A lysine on an exposed strand stands out at this site, met by both a helix and a strand of the binder. It belongs to the target, a putative crotonobetaine/carnitine-CoA ligase from Enterobacteriaceae.

Target sequence: MDIVGGQHLRQMWDDLAGIYEDKTALIFESCAGEGQHFSYAALNREINHTANLFYSLGVRKGDNVALHLDNCPEFIFCWFGLAKIGAIVVPINARLLREESAWILQNSRTSLLVTSAPFYPMYRQTQQEGHTPLRHICLIGATFPVEEGVSHFHTLKAQQPDVLLYTPPLTPEDTAEILFTSGTTSRPKGVVITHYNLRFAGYYSAWQCALREDDVYLTVMPAFHIDCQCTAAMAAFSAGATFVLFEKYSARAFWDR

Starting minibinder, 63 residues: SRKEELLEQMREVMEALGGKDNAEEVLEALESFPDEEWRDIFVIFFIFLGAYRNGRRLRILSS

Folding the sequences together gives this model.
């Protein structure tokens, strides 16, 4: 029996929001100890705002969008926002430097990147040098004025409605994510992850861990890794549990919580 | 290494299940992952098994 049952990630989030409503879905804890809390319904609205943001930037089903972010709620918004419109997330390991990150952009043919203020100078240089397809940077957490080819993520998101504007047909077989490896110079590779793959991994991981909707699942692992996405985030959401994402590991901060 | 052990286990399981062509393609891509990312390799292997059990293949893009 196919436990995914033909569901894609757009339907998953709409169902989760309808079933769990005001129950807490996501808690993000910054290194400064500031917490952000989102119910299933609120998180679904943030995901919809972000999907509409990407649509306003010209993103359509099948398009790749790169993310170069440390752990933040916006990673979750972008990952599932892209999935809701059938676009494809290309996560970039936040520790990669300019050559490695540019290689991924080139090989994925990615023209749109979401990143944050610390990484902006590197990507602005890559954009201006013109050796990759990168044409637009959507920037999180910056207060300086935007320039041509740059926009502020939260400013654009705030302009968007709560309901999806763009709802192309989706199947579980549609691509949700591509994991690009550094590879050797002769054989670069991209591992294609479908909506089915993520749903399956979430259901199985939740079942194997006996997760229940009253559980709280915490992780300090990077969200750009498929391990964190599947064994922590997808598992918790598949069970209707609460997912706690930390900005990064701190032994002191971890035990205080 | 844990990466090498996992890749060998994947090969053995995939061959036993008759998914040889897709298995070689997937294993080749996974060898490109850094050794410290062996947990991601394990998750991809897990996804492959789930896809294969249900008549699906894991796609690798070559470019």
């Amino acid at each position: 029996m196919d436990i995914v049952g033909g569901q894609h990630l757009r339907q998953m989030w709409d169902d989760l929001a309808g079933i769990y409503e005001d129950k807490t879905a996501l808690i993000f804890e910054s290194c400064a100890g500031e917490g952000q809390h989102f119910s299933y319904a609120a998180l679904n609205r943030e995901i919809n705002h972000t999907a509409n943001l990407f649509y306003s930037l010209g993103v359509r089903k099948g398009d790749n969008v790169a993310l170069h972010l440390d752990n933040c709620p916006e990673f979750i918004f972008c990952w599932f926002g892209l999935a809701k419109i059938g676009a494809i997330v290309v996560p970039i390991n936040a520790r990669l430097l300019r050559e490695e990150s540019a290689w991924i952009l080139q090989n994925s043919r990615t023209s749109l990147l979401v990143t944050s203020a610390p990484f902006y100078p590197m990507y602005r240089q890559t954009q201006q040098e013109g050796h990759t397809p990168l044409r637009h940077i959507c920037l999180i957490g910056a207060t300086f004025p935007v320039e041509e080819g740059v926009s502020h993520f939260h400013t654009l998101k705030a302009q968007q409605p709560d309901v999806l504007l763009y709802t192309p047909p989706l199947t579980p077989e549609d691509t949700a994510e591509i994991l690009f490896t550094s590879g050797t110079t002769s054989r670069p590779k991209g591992v294609v992850i479908t909506h089915y793959n993520l749903r399956f991994a979430g259901y199985y991981s939740a079942w194997q861990c006996a997760l229940r909707e009253d559980d709280v699942y915490l992780t300090v692992m990077p969200a750009f890794h498929i391990d964190c996405q599947c064994t922590a985030a997808m598992a918790a959401f598949s069970a209707g549990a609460t997912f706690v994402l930390f900005e990064k590991y701190s032994a002191r901060a971890f035990w205080d919580r | 290494s844990r990466k090498e052990e996992l890749l060998e286990q994947m090969r053995e399981v995939m061959e036993a299940l008759g998914g040889k062509d897709n298995a070689e393609e997937v294993l080749e891509a996974l060898e490109s992952f850094p050794d410290e990312e062996w947990r991601d390799i394990f998750v991809i292997f897990f996804i492959f098994l789930g896809a294969y059990r249900n008549g699906r293949r894991l796609r690798i893009l070559s470019s």

The lysine is K189. The binder's terminal strand pairs with the target backbone beside it, while binder helix 3 lies across a largely nonpolar surface between target D227 and Y196. All structures and outcomes here are computed, with nothing measured in an assay.

## Variant 1

For S32→Q, V43→T and R59→E, the takeaway is that predicted binding improves. The longer Q32 hydrogen-bonds to target T181 and the backbone of R187 and K189. T43 keeps valine's packing and adds a hydrogen bond to target D227, while E59 preserves the backbone pairing with target V192. The new polar contacts plausibly explain the gain, though no mutation is isolated. All three carry forward.

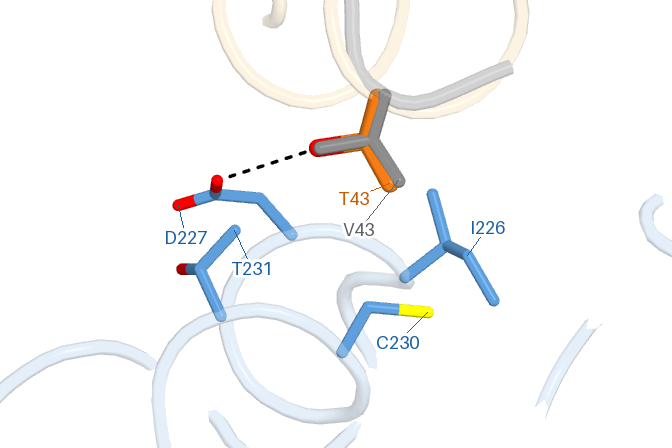
V43→T beside target I226, D227 and C230, with the old side chain gray, the new one orange and target residues blue. Here and below, any dashes link polar atoms that lie close in one sampled model; the discussion ignores those that don't recur across predictions.

## Variant 2

Binding after F46→W, R56→M and E59→Q is predicted to be weaker. W46 and Q59 keep their predecessors' partners. Neutral M56 still lies against target Y196 but gives up the salt bridges to target D2 and E173, the likeliest cost. Variant 1 remains the best design so far.

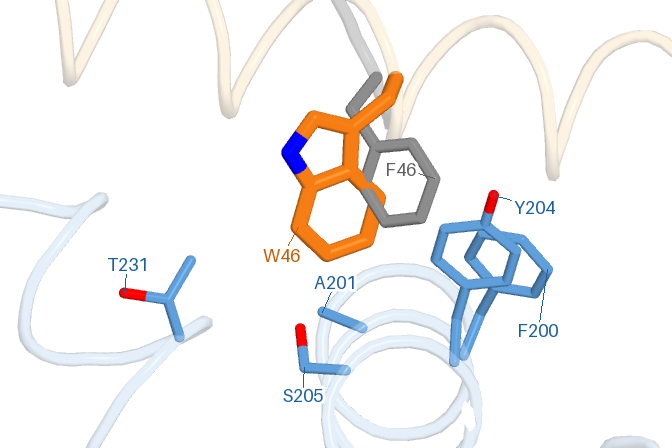
F46→W beside target F200, A201 and Y204.

## Variant 3

Carrying F33→Y, R39→S and F46→M, the binder is expected to bind far more weakly than the best design so far. Beforehand, F33 rests on target T181 and V191, R39 on D227, and F46 on F200, A201 and Y204. The mutant cannot be placed reliably, so contacts cannot assign blame. It is dropped.

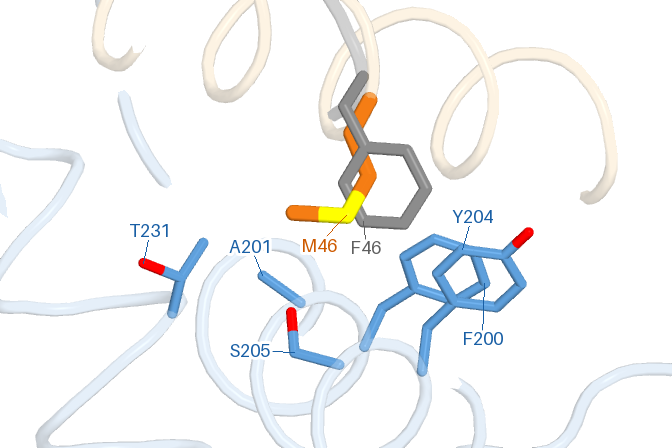
F46→M beside target F200, A201 and Y204.

## Variant 4

The modelled affinity conferred by F46→M, N54→S and L61→I exceeds that of the best design so far. M46 keeps target A201 and Y204 but leaves F200. S54 retains the hydrogen bond to target Y196, and I61 sits against target I178, G190 and V192, as leucine does. These similar contacts do not explain the gain. All three mutations carry forward.

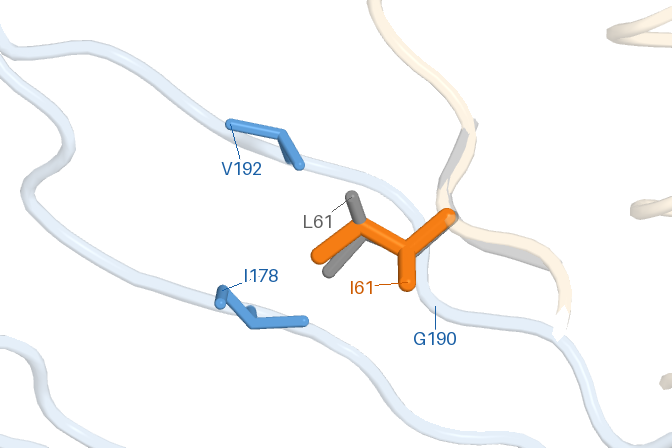
L61→I beside target I178, G190 and V192.

## Variant 5

R39→G, I47→L and S63→N leave the binder's predicted hold looser. Glycine removes most of R39's contact with target D227. That aspartate also loses its hydrogen bond from binder T43 and lies close to the like charge of binder D40, a plausible penalty. L47 shifts from target A201 to I193 and C230, and N63 trades target P188 for the N107 backbone. Nothing is kept.

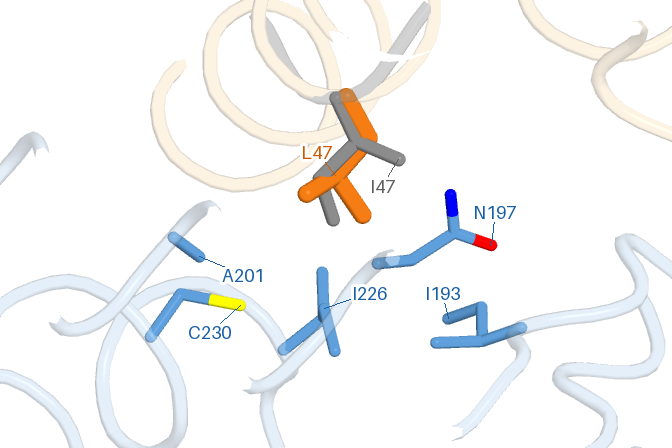
I47→L among target I193, N197, A201 and C230.

## Variant 6

For E28→D, L58→M and S63→N, the takeaway is that computed binding holds about steady. The shorter D28 loses target K189, M58 only grazes target V191 and its neighbors, and N63 again moves from target P188 to N107. These contacts may matter little, or their changes may cancel. Variant 4 stays in place.

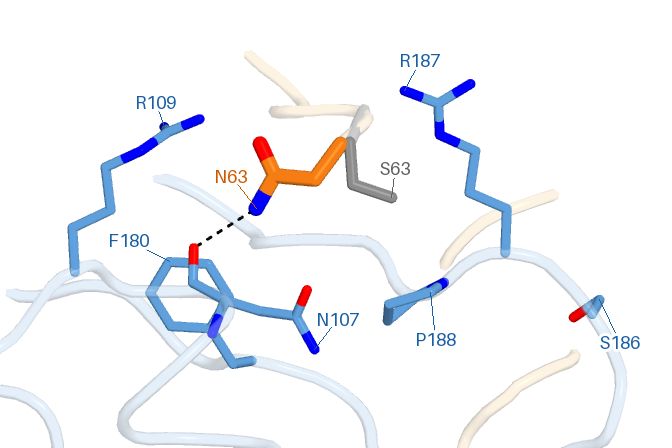
S63→N near target N107, R187 and P188.

## Variant 7

Binding after E28→D, R39→G and F42→A is predicted to be much weaker. D28 and G39 scarcely reach target K189 and D227, respectively, and binder D40 again sits near D227's negative charge. Binder I44 loses target I226, and binder I47 loses target A201. Position 42 has no stable target contact either way, so its ring may support the binder's own fold. The mutations are discarded.

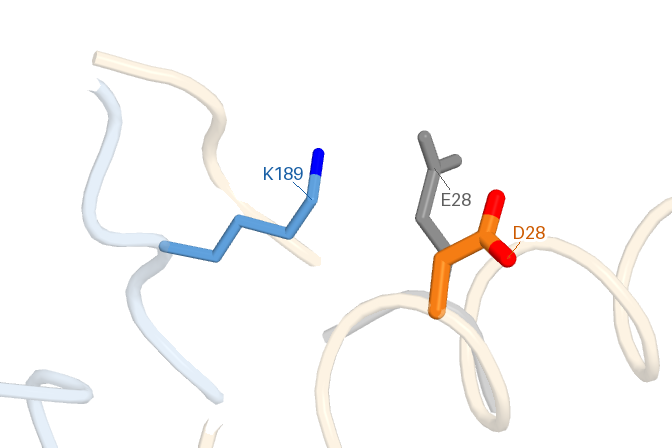
E28→D beside target K189.

## Variant 8

Carrying I44→W, G50→F and E59→I, the binder is expected to bind far more weakly, and no dependable complex emerges. In the best design so far, I44 fits against target L179 and I226, G50 skims Y196 and F200, and E59 pairs with V192. Large rings may crowd this face of helix 3, though I59 could contribute too. None carries forward.

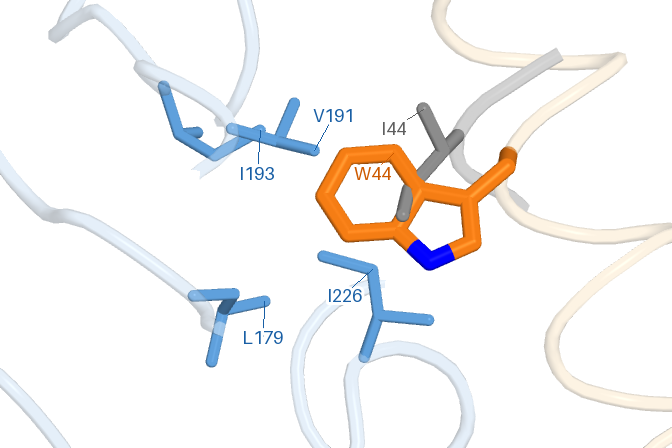
I44→W among target L179, V191, I193 and I226.

## Variant 9

The modelled affinity conferred by E4→Q, S62→D and S63→N roughly equals that of the best design so far. D62 replaces a hydrogen bond to target K189 with salt bridges to R187 and K189. N63 keeps the backbone pairing with target P188 and reaches N107, while position 4 stays off the interface. The salt bridges bring no net benefit, perhaps because water competes for these charges. Variant 4 is retained.

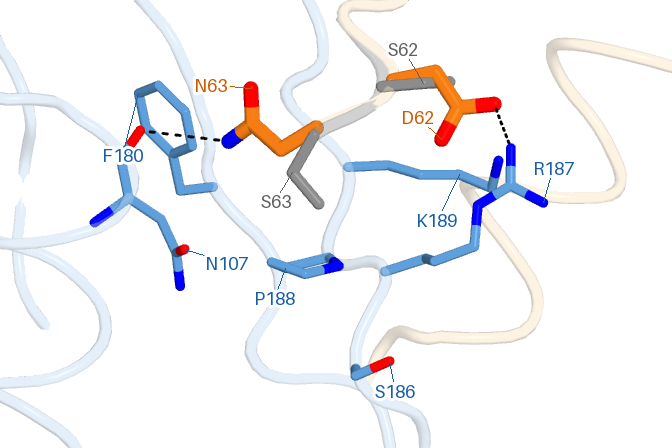
S63→N and S62→D near target N107, R187, P188 and K189.

## Variant 10

R39→G, I47→L and E59→R leave the computed grip on the target looser. R59 keeps the backbone bond to target V192, and L47 again leaves target A201 for I193 and C230. As in variant 5, target D227 loses R39's packing and T43's hydrogen bond and lies near binder D40. Binder I44 also slips off target L179. The repeat implicates G39, L47 or both, and the variant is dropped.

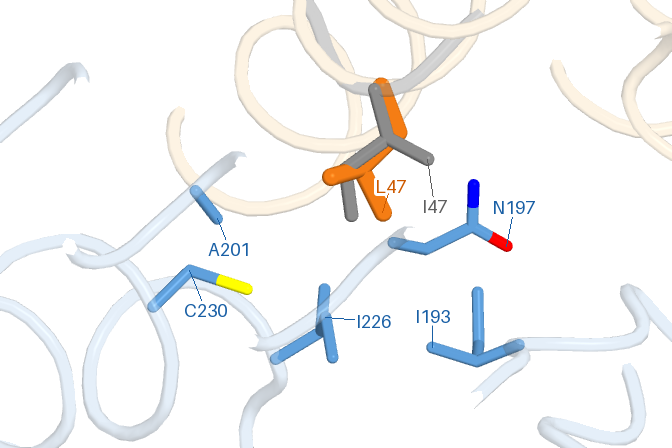
I47→L among target I193, N197, A201 and C230.

## Variant 11

For A29→G, E59→V and I60→V, the takeaway is that predicted binding deteriorates sharply. A29 and I60 normally flank target K189, with I60 also touching V191, and E59 pairs with V192. The mutant's placement is too uncertain to read. Smaller side chains may underfill the space around the lysine, and glycine may loosen helix 2. Nothing is kept.

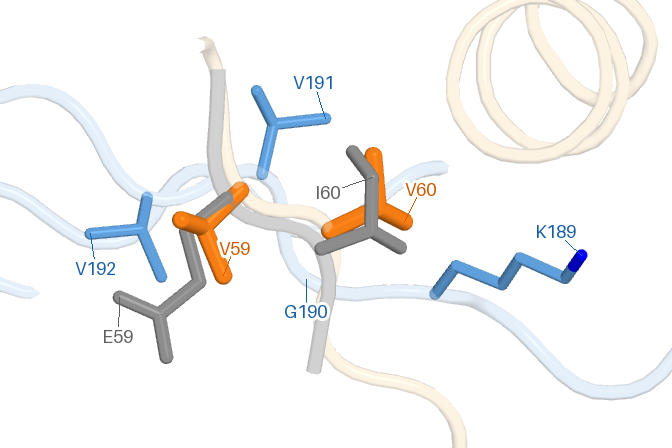
E59→V and I60→V along target K189, G190, V191 and V192.

## Variant 12

Binding after G18→D, M46→F and S63→N is computed to be much weaker. F46 regains target F200, and N63 leaves target P188 for N107. Binder I44, I47 and S62 lose contacts with target L179, A201 and K189, respectively. Both F46 and N63 are tolerated in earlier variants, so D18, despite lacking a steady target contact, may disturb a binder loop that needs glycine's flexibility. The set is rejected.

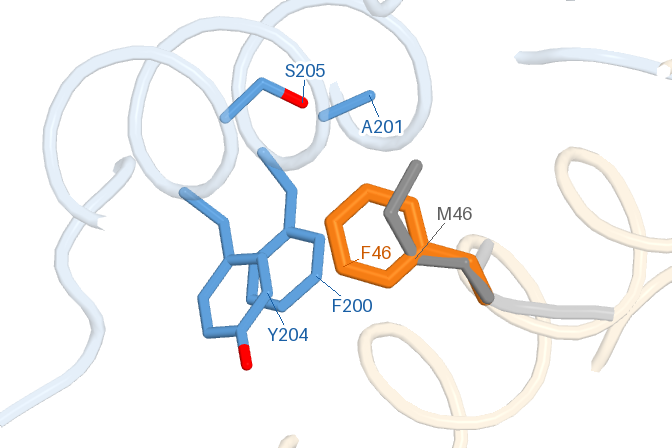
M46→F beside target F200, A201 and Y204.

## Variant 13

Carrying E28→F, F33→L and D40→L, the binder is expected to bind far more weakly, with no trustworthy bound structure. Leucine cannot make D40's side-chain hydrogen bonds to target H225 and the backbone of I226 and D227. That is a plausible cause, but E28's contact with target K189 and F33's with T181 and V191 are also at stake. Variant 4 stays.

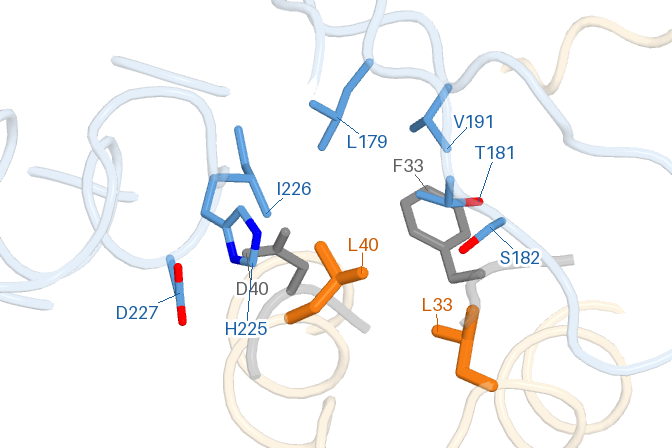
D40→L and F33→L near target T181, V191, H225, I226 and D227.

## Variant 14

The predicted affinity conferred by L58→V, E59→I and I60→W falls far below that of the best design so far. V58 loses target V191, I59 loses the backbone bond to V192, and W60 keeps V191 but leaves K189. Binder S62 also loses its hydrogen bond to target K189. Together these changes suggest a strand peeling away, perhaps displaced by the bulky tryptophan. None is kept.

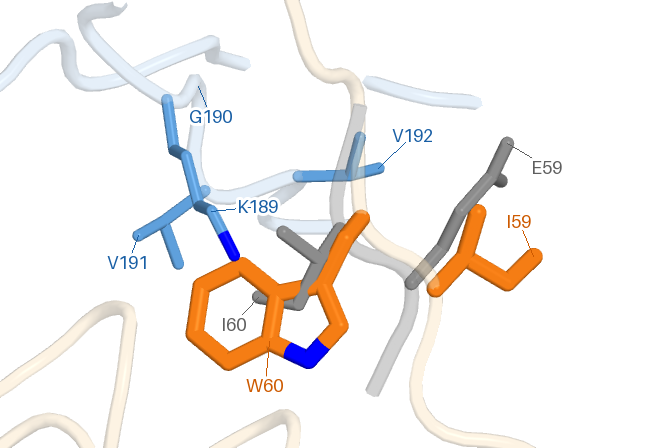
I60→W and E59→I along target K189, G190, V191 and V192.

## Variant 15

A51→L, R56→E and L58→Y leave the modelled hold far looser, and the binder's position is unresolved. E56 puts a negative charge where arginine pairs with target D2 and E173, so repulsion is likely. Added bulk at position 51, near target N197, and position 58, against target V191, may also interfere. The mutations are dropped.

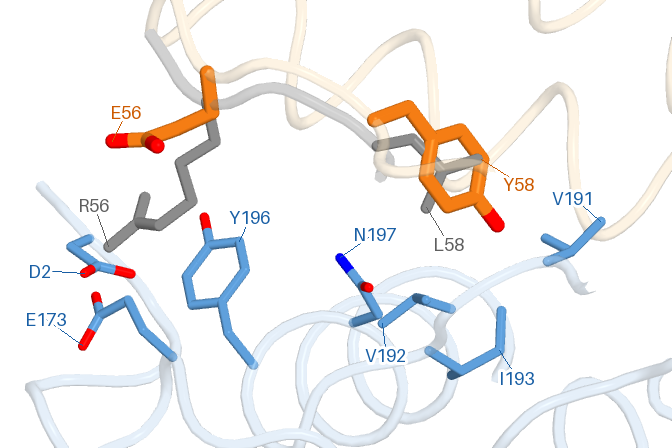
L58→Y and R56→E near target D2, E173, V191 and Y196.

## What this target wants

Variant 4 is the overall best, carrying S32→Q, V43→T, F46→M, N54→S, R59→E and L61→I. Its interface is modelled with confidence, and its predicted binding is far better than the starting design's.

Final sequence: SRKEELLEQMREVMEALGGKDNAEEVLEALEQFPDEEWRDIFTIFMIFLGAYRSGRRLEIISS

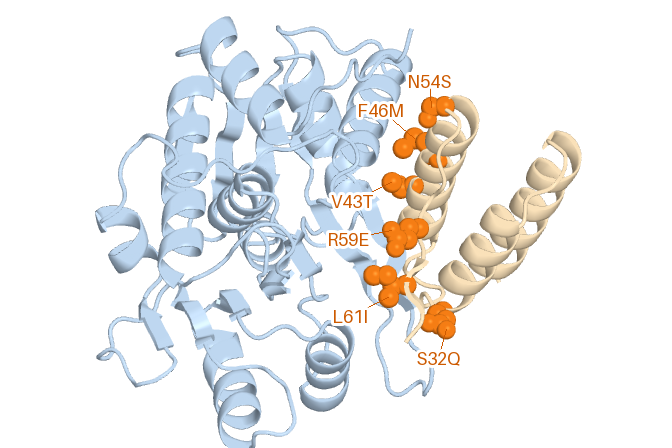
The final complex, with the target pale blue, the binder pale orange and side chains that differ from the start as orange spheres.

The predictions favor hydrogen-bonding side chains at the polar end of the site: binder Q32 against target T181 and the backbone around K189, and binder D40 and T43 against target H225 to D227, with binder R39 alongside. Along helix 3, they favor medium-sized nonpolar residues, I44, M46 and I47, followed by a hydrogen-bonding residue at 54 for target Y196 and a positive R56 for target D2 and E173.

At the binder's tail, they favor intact backbone pairing with target G190 and V192, supported by isoleucines at 60 and 61. Binder position 59 keeps that pairing with E, Q or R, and positions 62 and 63 tolerate the polar swaps seen in variant 9.

Because the mutations come in groups, the cautions are inferences. The predictions disfavor shrinking binder R39, making D40 nonpolar, removing the positive charge at 56, placing I or V at 59, and putting large rings at 44, 50 or 60.